The target was a translation elongation factor EFTu-like domain-containing protein from unclassified Archaea.

Target sequence: MGEFLIQSPFADGDEMVLQGIVQSGTVYIGTRLKLIGVEAAVISIEQFNKKISSASQGMNVGLRIKRVKDAEHLSDKIVEF

Starting nanobody, numbered sequentially along the chain: QVQLQESGGGLVQPGGSLRLSCAASGSISSFNSMGWYRQDPGKGRELVALILKRGKTVYAGSVKGRFTISRDNAKNTVYLEMSSLKPEDTAVYYCNAIYIGGPSSTEQFWGQGTQVTVSS

Co-folded model of the target and the binder:
């Protein structure tokens, strides 16, 4: 199990990007994030404008998911996966 | 372009204390995070501590309770106060800052590193 620190959520149509830092564990494409009241699967992982297949502890990455409501209150939250 | 300069490293005995400083060449108030990573030779950089724009702090489990990160926006400086130092804390410590301007607009800045050595 792992933790992801969300720094900034960004909407992108019916998707969004959660920019943040992996605190523990490893995130893969398809990993489910436990957001507040909903789970969301990671569609893609981006670092410095490149798509990557996984992100491990300490990496600053963007996690793309389907858009969720009220995303602005995700800033500075640690979510589990 | 912001530049980061670490200072305060050195040789210290086990149980000792050090304060690292990271001075930025410009304003730090807009960074989404600043913090400290450390690295042994031949290994990747390990997160030590972060301070977020709104003041939340995050620590690696191995340093929680012994290290304290703080920020002084007026001096454009981030500090790491290290106490109860152990030999396993020996590493090069790097200051890091992240600016997130948009979903594809992330800038990362690193200092040159400062050596911390904990040895009898």
């Amino acid at each position: 199990m792992g933790e992801f620190l969300i720094q900034s959520p960004f909407a992108d149509g019916d998707e969004m990007v959660l920019q943040g830092i992996v605190q523990s564990g490893t995130v893969y494409i398809g990993t489910r994030l436990k957001l507040i009241g909903v789970e969301a699967a990671v569609i893609s992982i981006e670092q410095f404008n490149k798509k990557i297949s996984s992100a491990s502890q300490g990496m600053n990455v963007g996690l793309r998911i389907k858009r969720v409501k009220d995303a602005e209150h995700l800033s500075d939250k640690i979510v589990e996966f | 372009q912001v530049q980061l300069q670490e200072s305060g490293g050195g040789l210290v005995q086990p149980g000792g204390s050090l304060r690292l400083s990271c001075a930025a060449s410009g304003s730090i108030s807009s960074f989404n995070s600043m913090g400290w990573y450390r690295q042994d030779p031949g290994k990747g950089r390990e997160l030590v501590a972060l301070i977020l724009k709104r003041g939340k702090t995050v620590y690696a489990g191995s340093v929680k309770g012994r290290f304290t990160i703080s920020r002084d926006n007026a001096k454009n400086t981030v500090y790491l106060e290290m106490s109860s130092l152990k030999p396993e804390d020996t590493a090069v410590y790097y200051c890091n800052a992240i600016y997130i301007g948009g979903p594809s607009s992330t800038e990362q800045f690193w200092g040159q590193g400062t050596q911390v050595t904990v040895s009898s």

All structures and outcomes described here were computed by a prediction model, not measured, and real binding may differ.

## Mutant 1: R54E/I98L

With R54E/I98L, predicted binding suffered. The first edit reversed a charge in the binder's CDR2 loop, and the second moved the branch point of a hydrophobic side chain in CDR3. Neither the starting nanobody nor the mutant could be placed reliably on the target, so contacts could not explain the decline. The starting sequence remained the template, the best design so far and the basis for the next mutant.

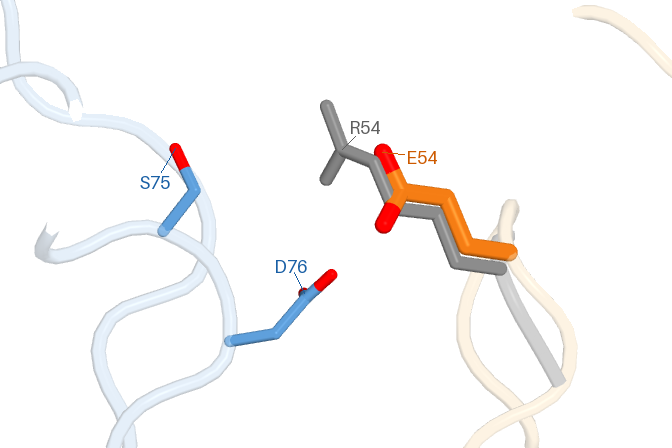
R54E is shown near target S75 and D76, with the old side chain in gray, the new one in orange and target residues in blue. Here and below, any dashes link polar atoms that lie close in one sampled model; only those that persist from model to model count as bonds in the text.

## Mutant 2: G101S

G101S was predicted to be a probable wash. It gave a flexible CDR3 glycine a small hydroxyl-bearing side chain, but the binder's position on the target stayed uncertain, leaving no contacts to compare. The edit was not kept.

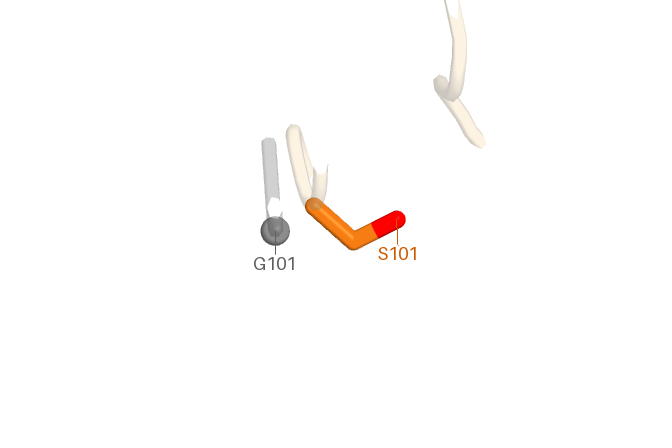
G101S is shown with no target residue close enough to be drawn.

## Mutant 3: Q108E

With Q108E, the modelled association of binder and target seemed to improve. Exchanging an amide for a carboxylate of similar size in CDR3 gave the binder a credible position on the target, which it had previously lacked. E108 itself only grazed target F48 and N60, too little contact to explain the gain. This mutant became the template.

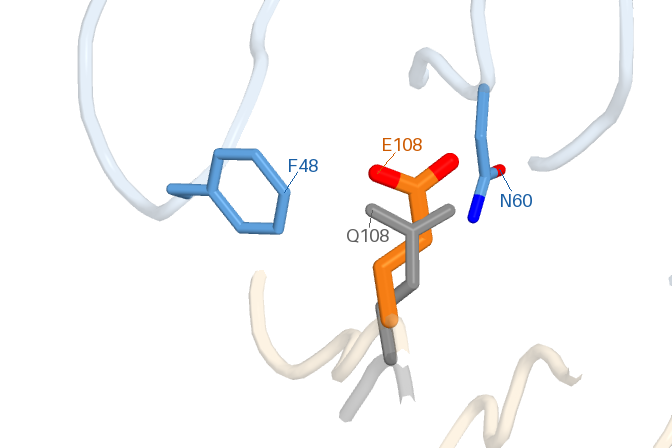
Q108E is shown with target F48 and N60.

## Mutant 4: I100H

The binder was altered by I100H, and its predicted grip stayed about as it was. In CDR3, I100 had rested against Q7, F10 and Q19 on the target's strands. Histidine preserved this packing, reached target S8 and hydrogen-bonded to Q7, while the backbone of binder G102 gained a hydrogen bond to target Q19. The cost of taking a polar ring out of water may have offset the new bonds. The template kept isoleucine.

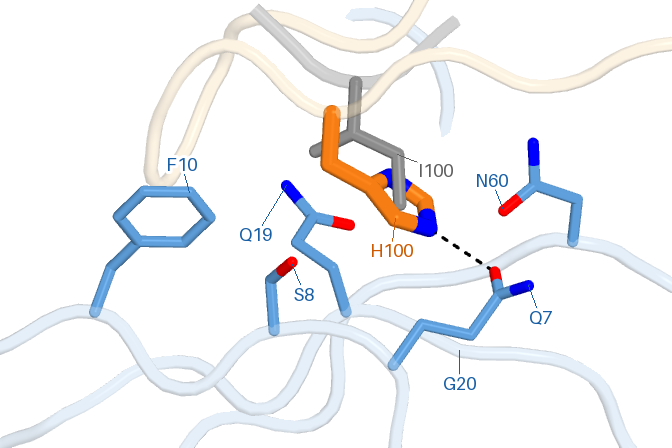
I100H is shown with target Q7, S8, F10, Q19, G20 and N60.

## Mutant 5: S33Q

With S33Q, the computed complex seemed far more loosely bound. S33, in CDR1, had formed a hydrogen bond to target Q7, whereas the mutant had no dependable placement at all. Glutamine can also make hydrogen bonds, but its longer side chain probably did not fit where serine had. The edit was discarded.

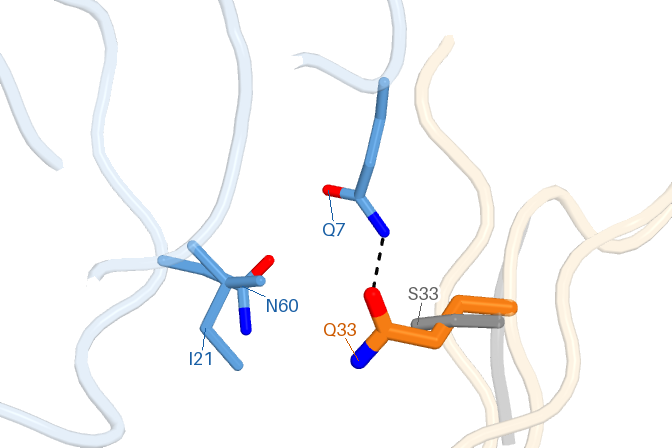
S33Q is shown with target Q7, I21 and N60.

## Mutant 6: P103R/S104P

When P103R/S104P was introduced into the template, predicted binding improved. In CDR3, P103 had lain against target F10 and V17, with its backbone hydrogen-bonded to target Q19, and S104 had bonded to target E46. Now P104 took over the contact with F10 and V17, while R103 made a hydrogen bond to the backbone of target A11 and a salt bridge with target D12.

In effect, the proline moved one place along the loop, keeping a nonpolar ring on the hydrophobic patch. This comparison could not divide the credit between the edits, and both were carried forward.

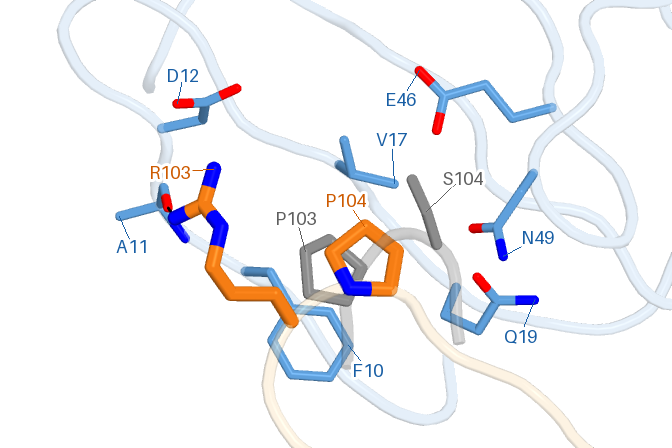
P103R/S104P is shown with target F10, A11, D12, V17, Q19 and E46.

## Mutant 7: T106G

In the case of T106G, predicted binding suffered greatly. T106 in CDR3 had hydrogen-bonded to target Q19, but glycine merely brushed target F48. In CDR2, binder V58 also lost its packing against target I78. Removing the side chain may have both released a polar anchor and made the loop more mobile, unsettling the binder as a whole. The template was unchanged.

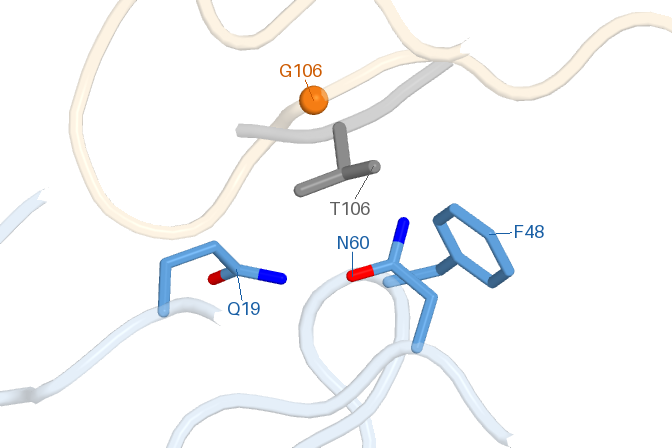
T106G is shown with target Q19, F48 and N60.

## Mutant 8: P104S

P104S was computed to be a probable impairment. Where proline had covered target F10 and V17, serine made only glancing contact with target Q19, E46 and N49. A new hydrogen bond from the backbone of binder R103 to target Q19 did not compensate. Because R103 was retained, this reversion isolated the proline and suggested that its packing, its rigidity or both were useful. P104 stayed.

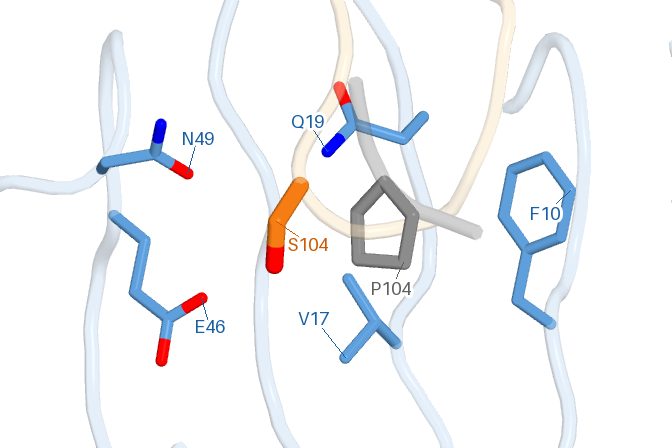
P104S is shown with target F10, V17, Q19, E46 and N49.

## Mutant 9: K56L/G102N

With K56L/G102N, the modelled association seemed to deteriorate. K56 in CDR2 had donated a hydrogen bond to the backbone of target D76; leucine, lacking a side-chain donor, scarcely reached that residue. In CDR3, N102 skimmed target F10 just as glycine had, but neighboring R103 lost its salt bridge with target D12. Either edit could have been responsible, and neither was kept.

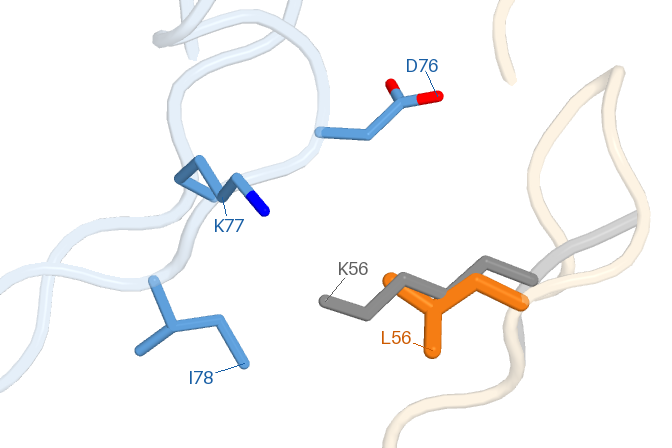
K56L is shown with target D76, K77 and I78.

## Mutant 10: S33Y

The binder was altered by S33Y, and its predicted grip was greatly loosened. The template's hydrogen bond from S33 to target Q7 gave way to a complex with no well-defined arrangement. Tyrosine retains a hydroxyl but carries it at the far end of a bulky ring, so size was again the likely difficulty. Serine was retained.

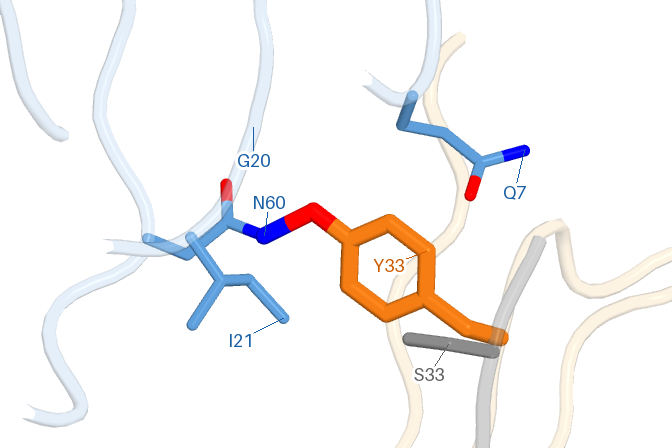
S33Y is shown with target Q7, G20, I21 and N60.

## Mutant 11: L52F

With L52F, the computed complex seemed much more loosely bound. L52 in CDR2 had nestled against target L5 and D76, but with phenylalanine the binder could no longer be positioned reliably. Both side chains are hydrophobic, which suggested a problem of shape: a larger, flat ring may not fit a surface suited to a branched chain. The template kept leucine.

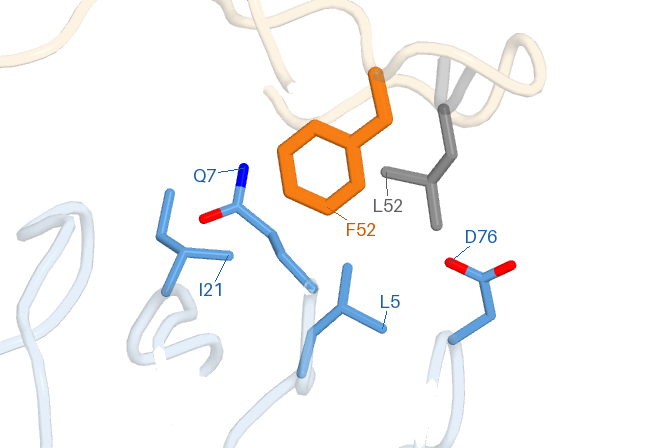
L52F is shown with target L5, Q7, I21 and D76.

## Mutant 12: K56I/R103P

When K56I/R103P was introduced, predicted binding declined sharply. K56 had hydrogen-bonded to the backbone of target D76, and R103 had engaged the backbone of target A11 and the charge of D12. The mutant replaced these positively charged donors with nonpolar residues and found no settled position. The effects on CDR2 and CDR3 could not be separated, and both edits were dropped.

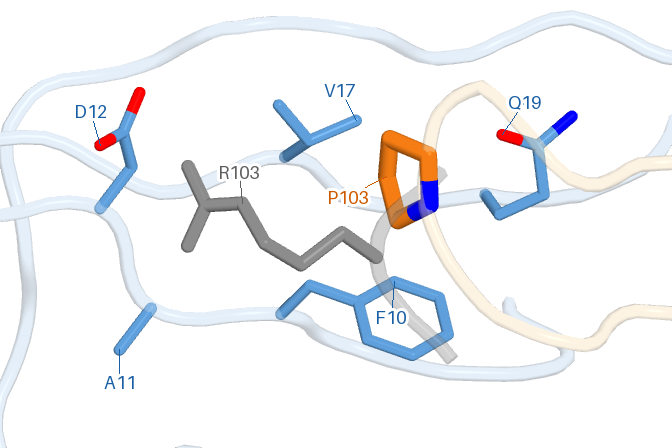
R103P is shown with target F10, A11, D12, V17 and Q19.

## Mutant 13: R103P/T106G

As for R103P/T106G, predicted binding suffered severely. The edits removed the side chains that had linked CDR3 to target A11 and D12 at position 103 and to target Q19 at position 106, and no trustworthy arrangement remained. T106G had already been very damaging alone, so this result said little about R103P. The template stood.

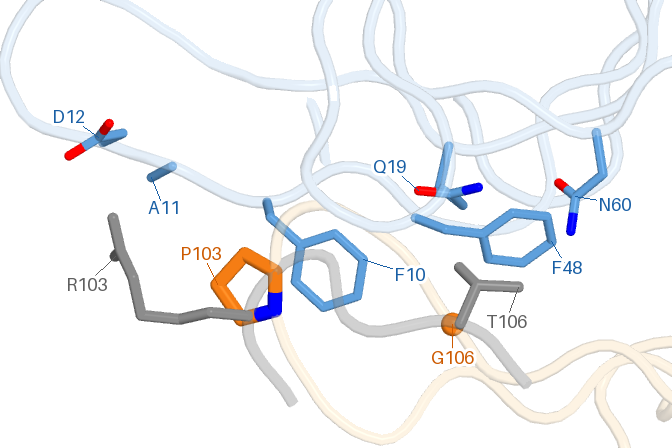
R103P/T106G is shown with target F10, A11, D12, Q19, F48 and N60.

## Mutant 14: S33K

The prediction for S33K was a probable impairment, and a large one. With lysine replacing the serine that bonded to target Q7, the binder's placement became uncertain. An amide, an aromatic ring and a positive charge had now all fared badly here. All were larger than serine, making limited room the simplest inference. S33 stayed in the template.

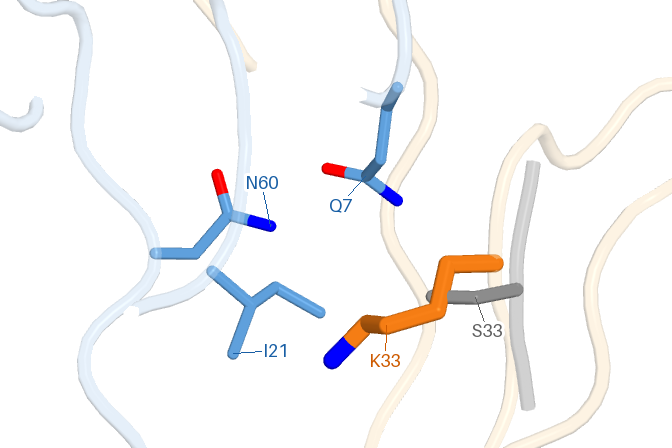
S33K is shown with target Q7, I21 and N60.

## Mutant 15: T106S

With T106S, the modelled association seemed to improve. Serine kept the hydroxyl of threonine but shed its methyl group, and the hydrogen bond moved from target Q19 to target N60. Taken with T106G, this suggested that the position benefited from a hydroxyl, which the smaller side chain could perhaps orient more favorably. The gain came even though binder R103 lost its salt bridge with target D12. T106S joined the template.

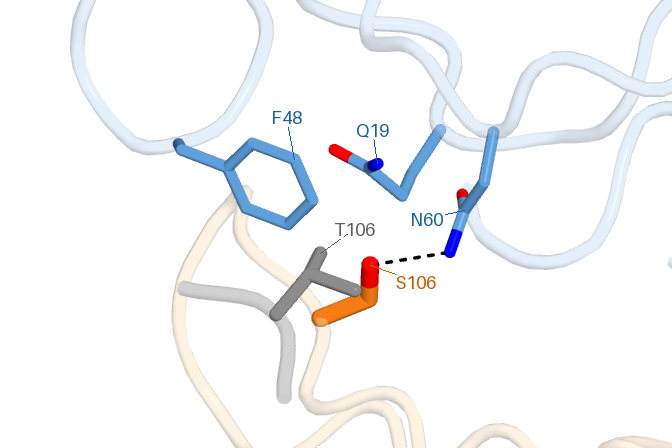
T106S is shown with target Q19, F48 and N60.

## Mutant 16: G101S/P104S

The binder was altered by G101S/P104S, which greatly loosened its predicted grip. G101 had lightly touched target F10, whereas S101 made no consistent contact. S104 again gave up the proline's packing on target F10 and V17 for faint contact with Q19, E46 and N49. Binder R103 settled against target F10 and D12 and recovered its salt bridge, without rescuing the complex.

Loss of the proline probably contributed. G101S could not be cleared, however, because its earlier neutral result came from a binder with no defined position. Neither edit was kept.

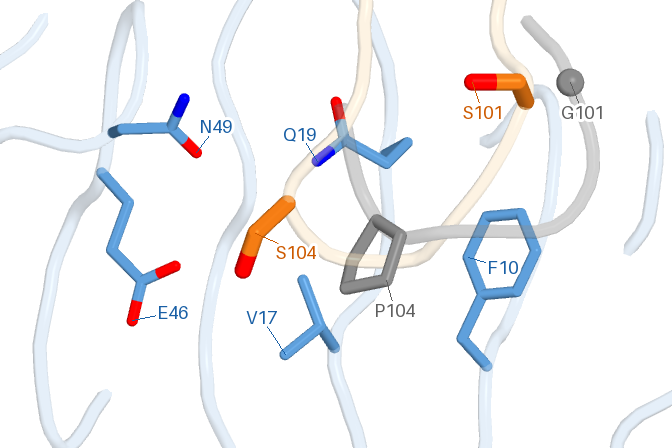
G101S/P104S is shown with target F10, V17, Q19, E46 and N49.

## Mutant 17: N32D/P104S

With N32D/P104S, the computed complex seemed far less tightly bound. N32 in CDR1 had only brushed target Q7 and S8, while P104 had sat on target F10 and V17. The mutant could not be placed with confidence. Removing the proline was again a likely cause, although the added negative charge beside binder S33 may also have mattered. The template was retained.

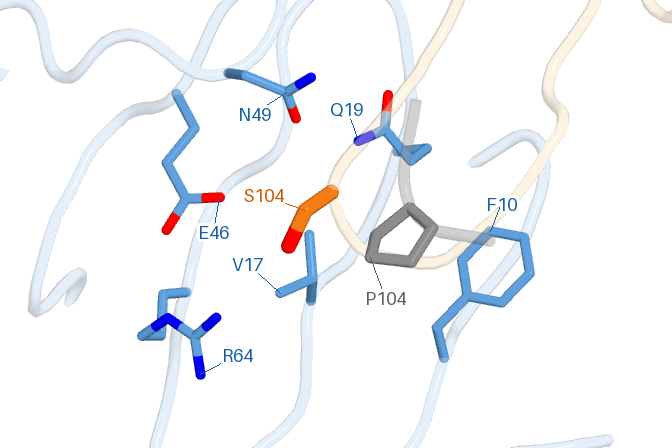
P104S is shown with target F10, V17, Q19, E46, N49 and R64.

## Mutant 18: I100F

When I100F was introduced into the template, predicted binding declined steeply. Phenylalanine lay against target Q7, S8, F10 and Q19, as isoleucine had, and binder E108 gained packing against target F48. Farther away, however, framework L47 parted from target G58, binder K56 lost its bond to the backbone of target D76, and binder V58 left target I78. The larger ring may have preserved its own contacts by levering the rest of the binder away. The edit was discarded.

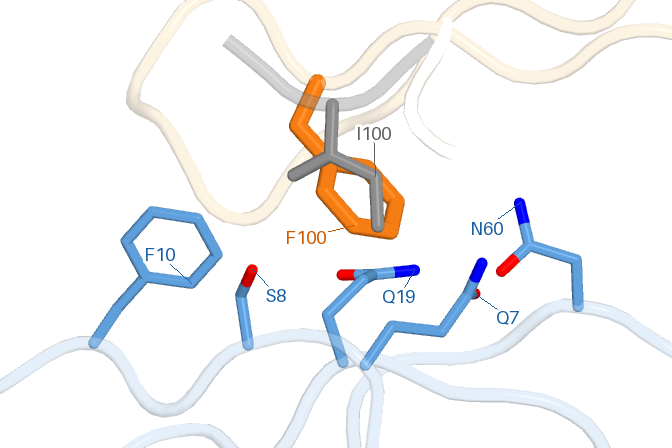
I100F is shown with target Q7, S8, F10, Q19 and N60.

## The resulting design

The best design overall was mutant 15, which carried P103R/S104P/T106S/Q108E, all in CDR3. It was predicted to bind far better than the starting nanobody, although confidence in its modelled interface was only moderate.

Final sequence: QVQLQESGGGLVQPGGSLRLSCAASGSISSFNSMGWYRQDPGKGRELVALILKRGKTVYAGSVKGRFTISRDNAKNTVYLEMSSLKPEDTAVYYCNAIYIGGRPSSEEFWGQGTQVTVSS

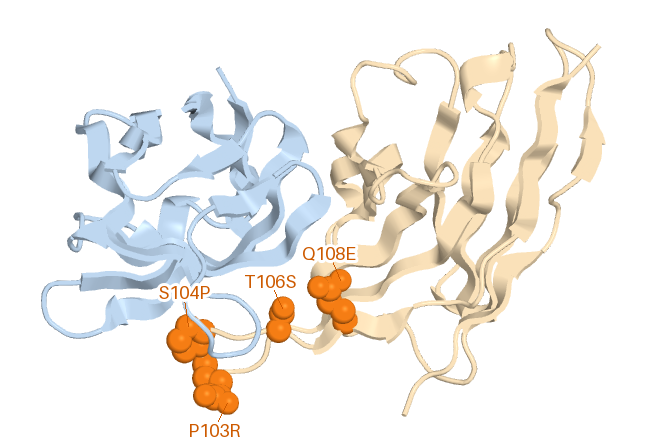
The whole final complex is shown with the target in pale blue, the binder in pale orange and the side chains that differ from the start as orange spheres.

The predictions favored compact nonpolar side chains against the target's strands. In CDR3, P104 covered target F10 and V17, I100 lay across Q7, S8, F10 and Q19, and I98 met I21 and N60. In CDR2, L50 met target I21, L52 met L5 and D76, and V58 met I78. Framework Y37 and L47 packed against target G58, with hydrogen bonds from Y37 to the G58 backbone and from the L47 backbone to target Q57. Of these binder positions, only 52, 100 and 104 were tested by single edits.

Among polar contacts, the predictions favored serine at 33 for target Q7 and serine at 106 for target N60. Glutamate was preferred to glutamine at 108, where it finally rested against N60. A donor at 56 for the backbone of target D76 also appeared useful, though K56 was edited only in pairs. The salt bridge from binder R103 to target D12 appeared dispensable.

The changes to avoid, according to the predictions, were larger residues at 33, phenylalanine at 52 or 100, glycine at 106 and a return from proline to serine at 104.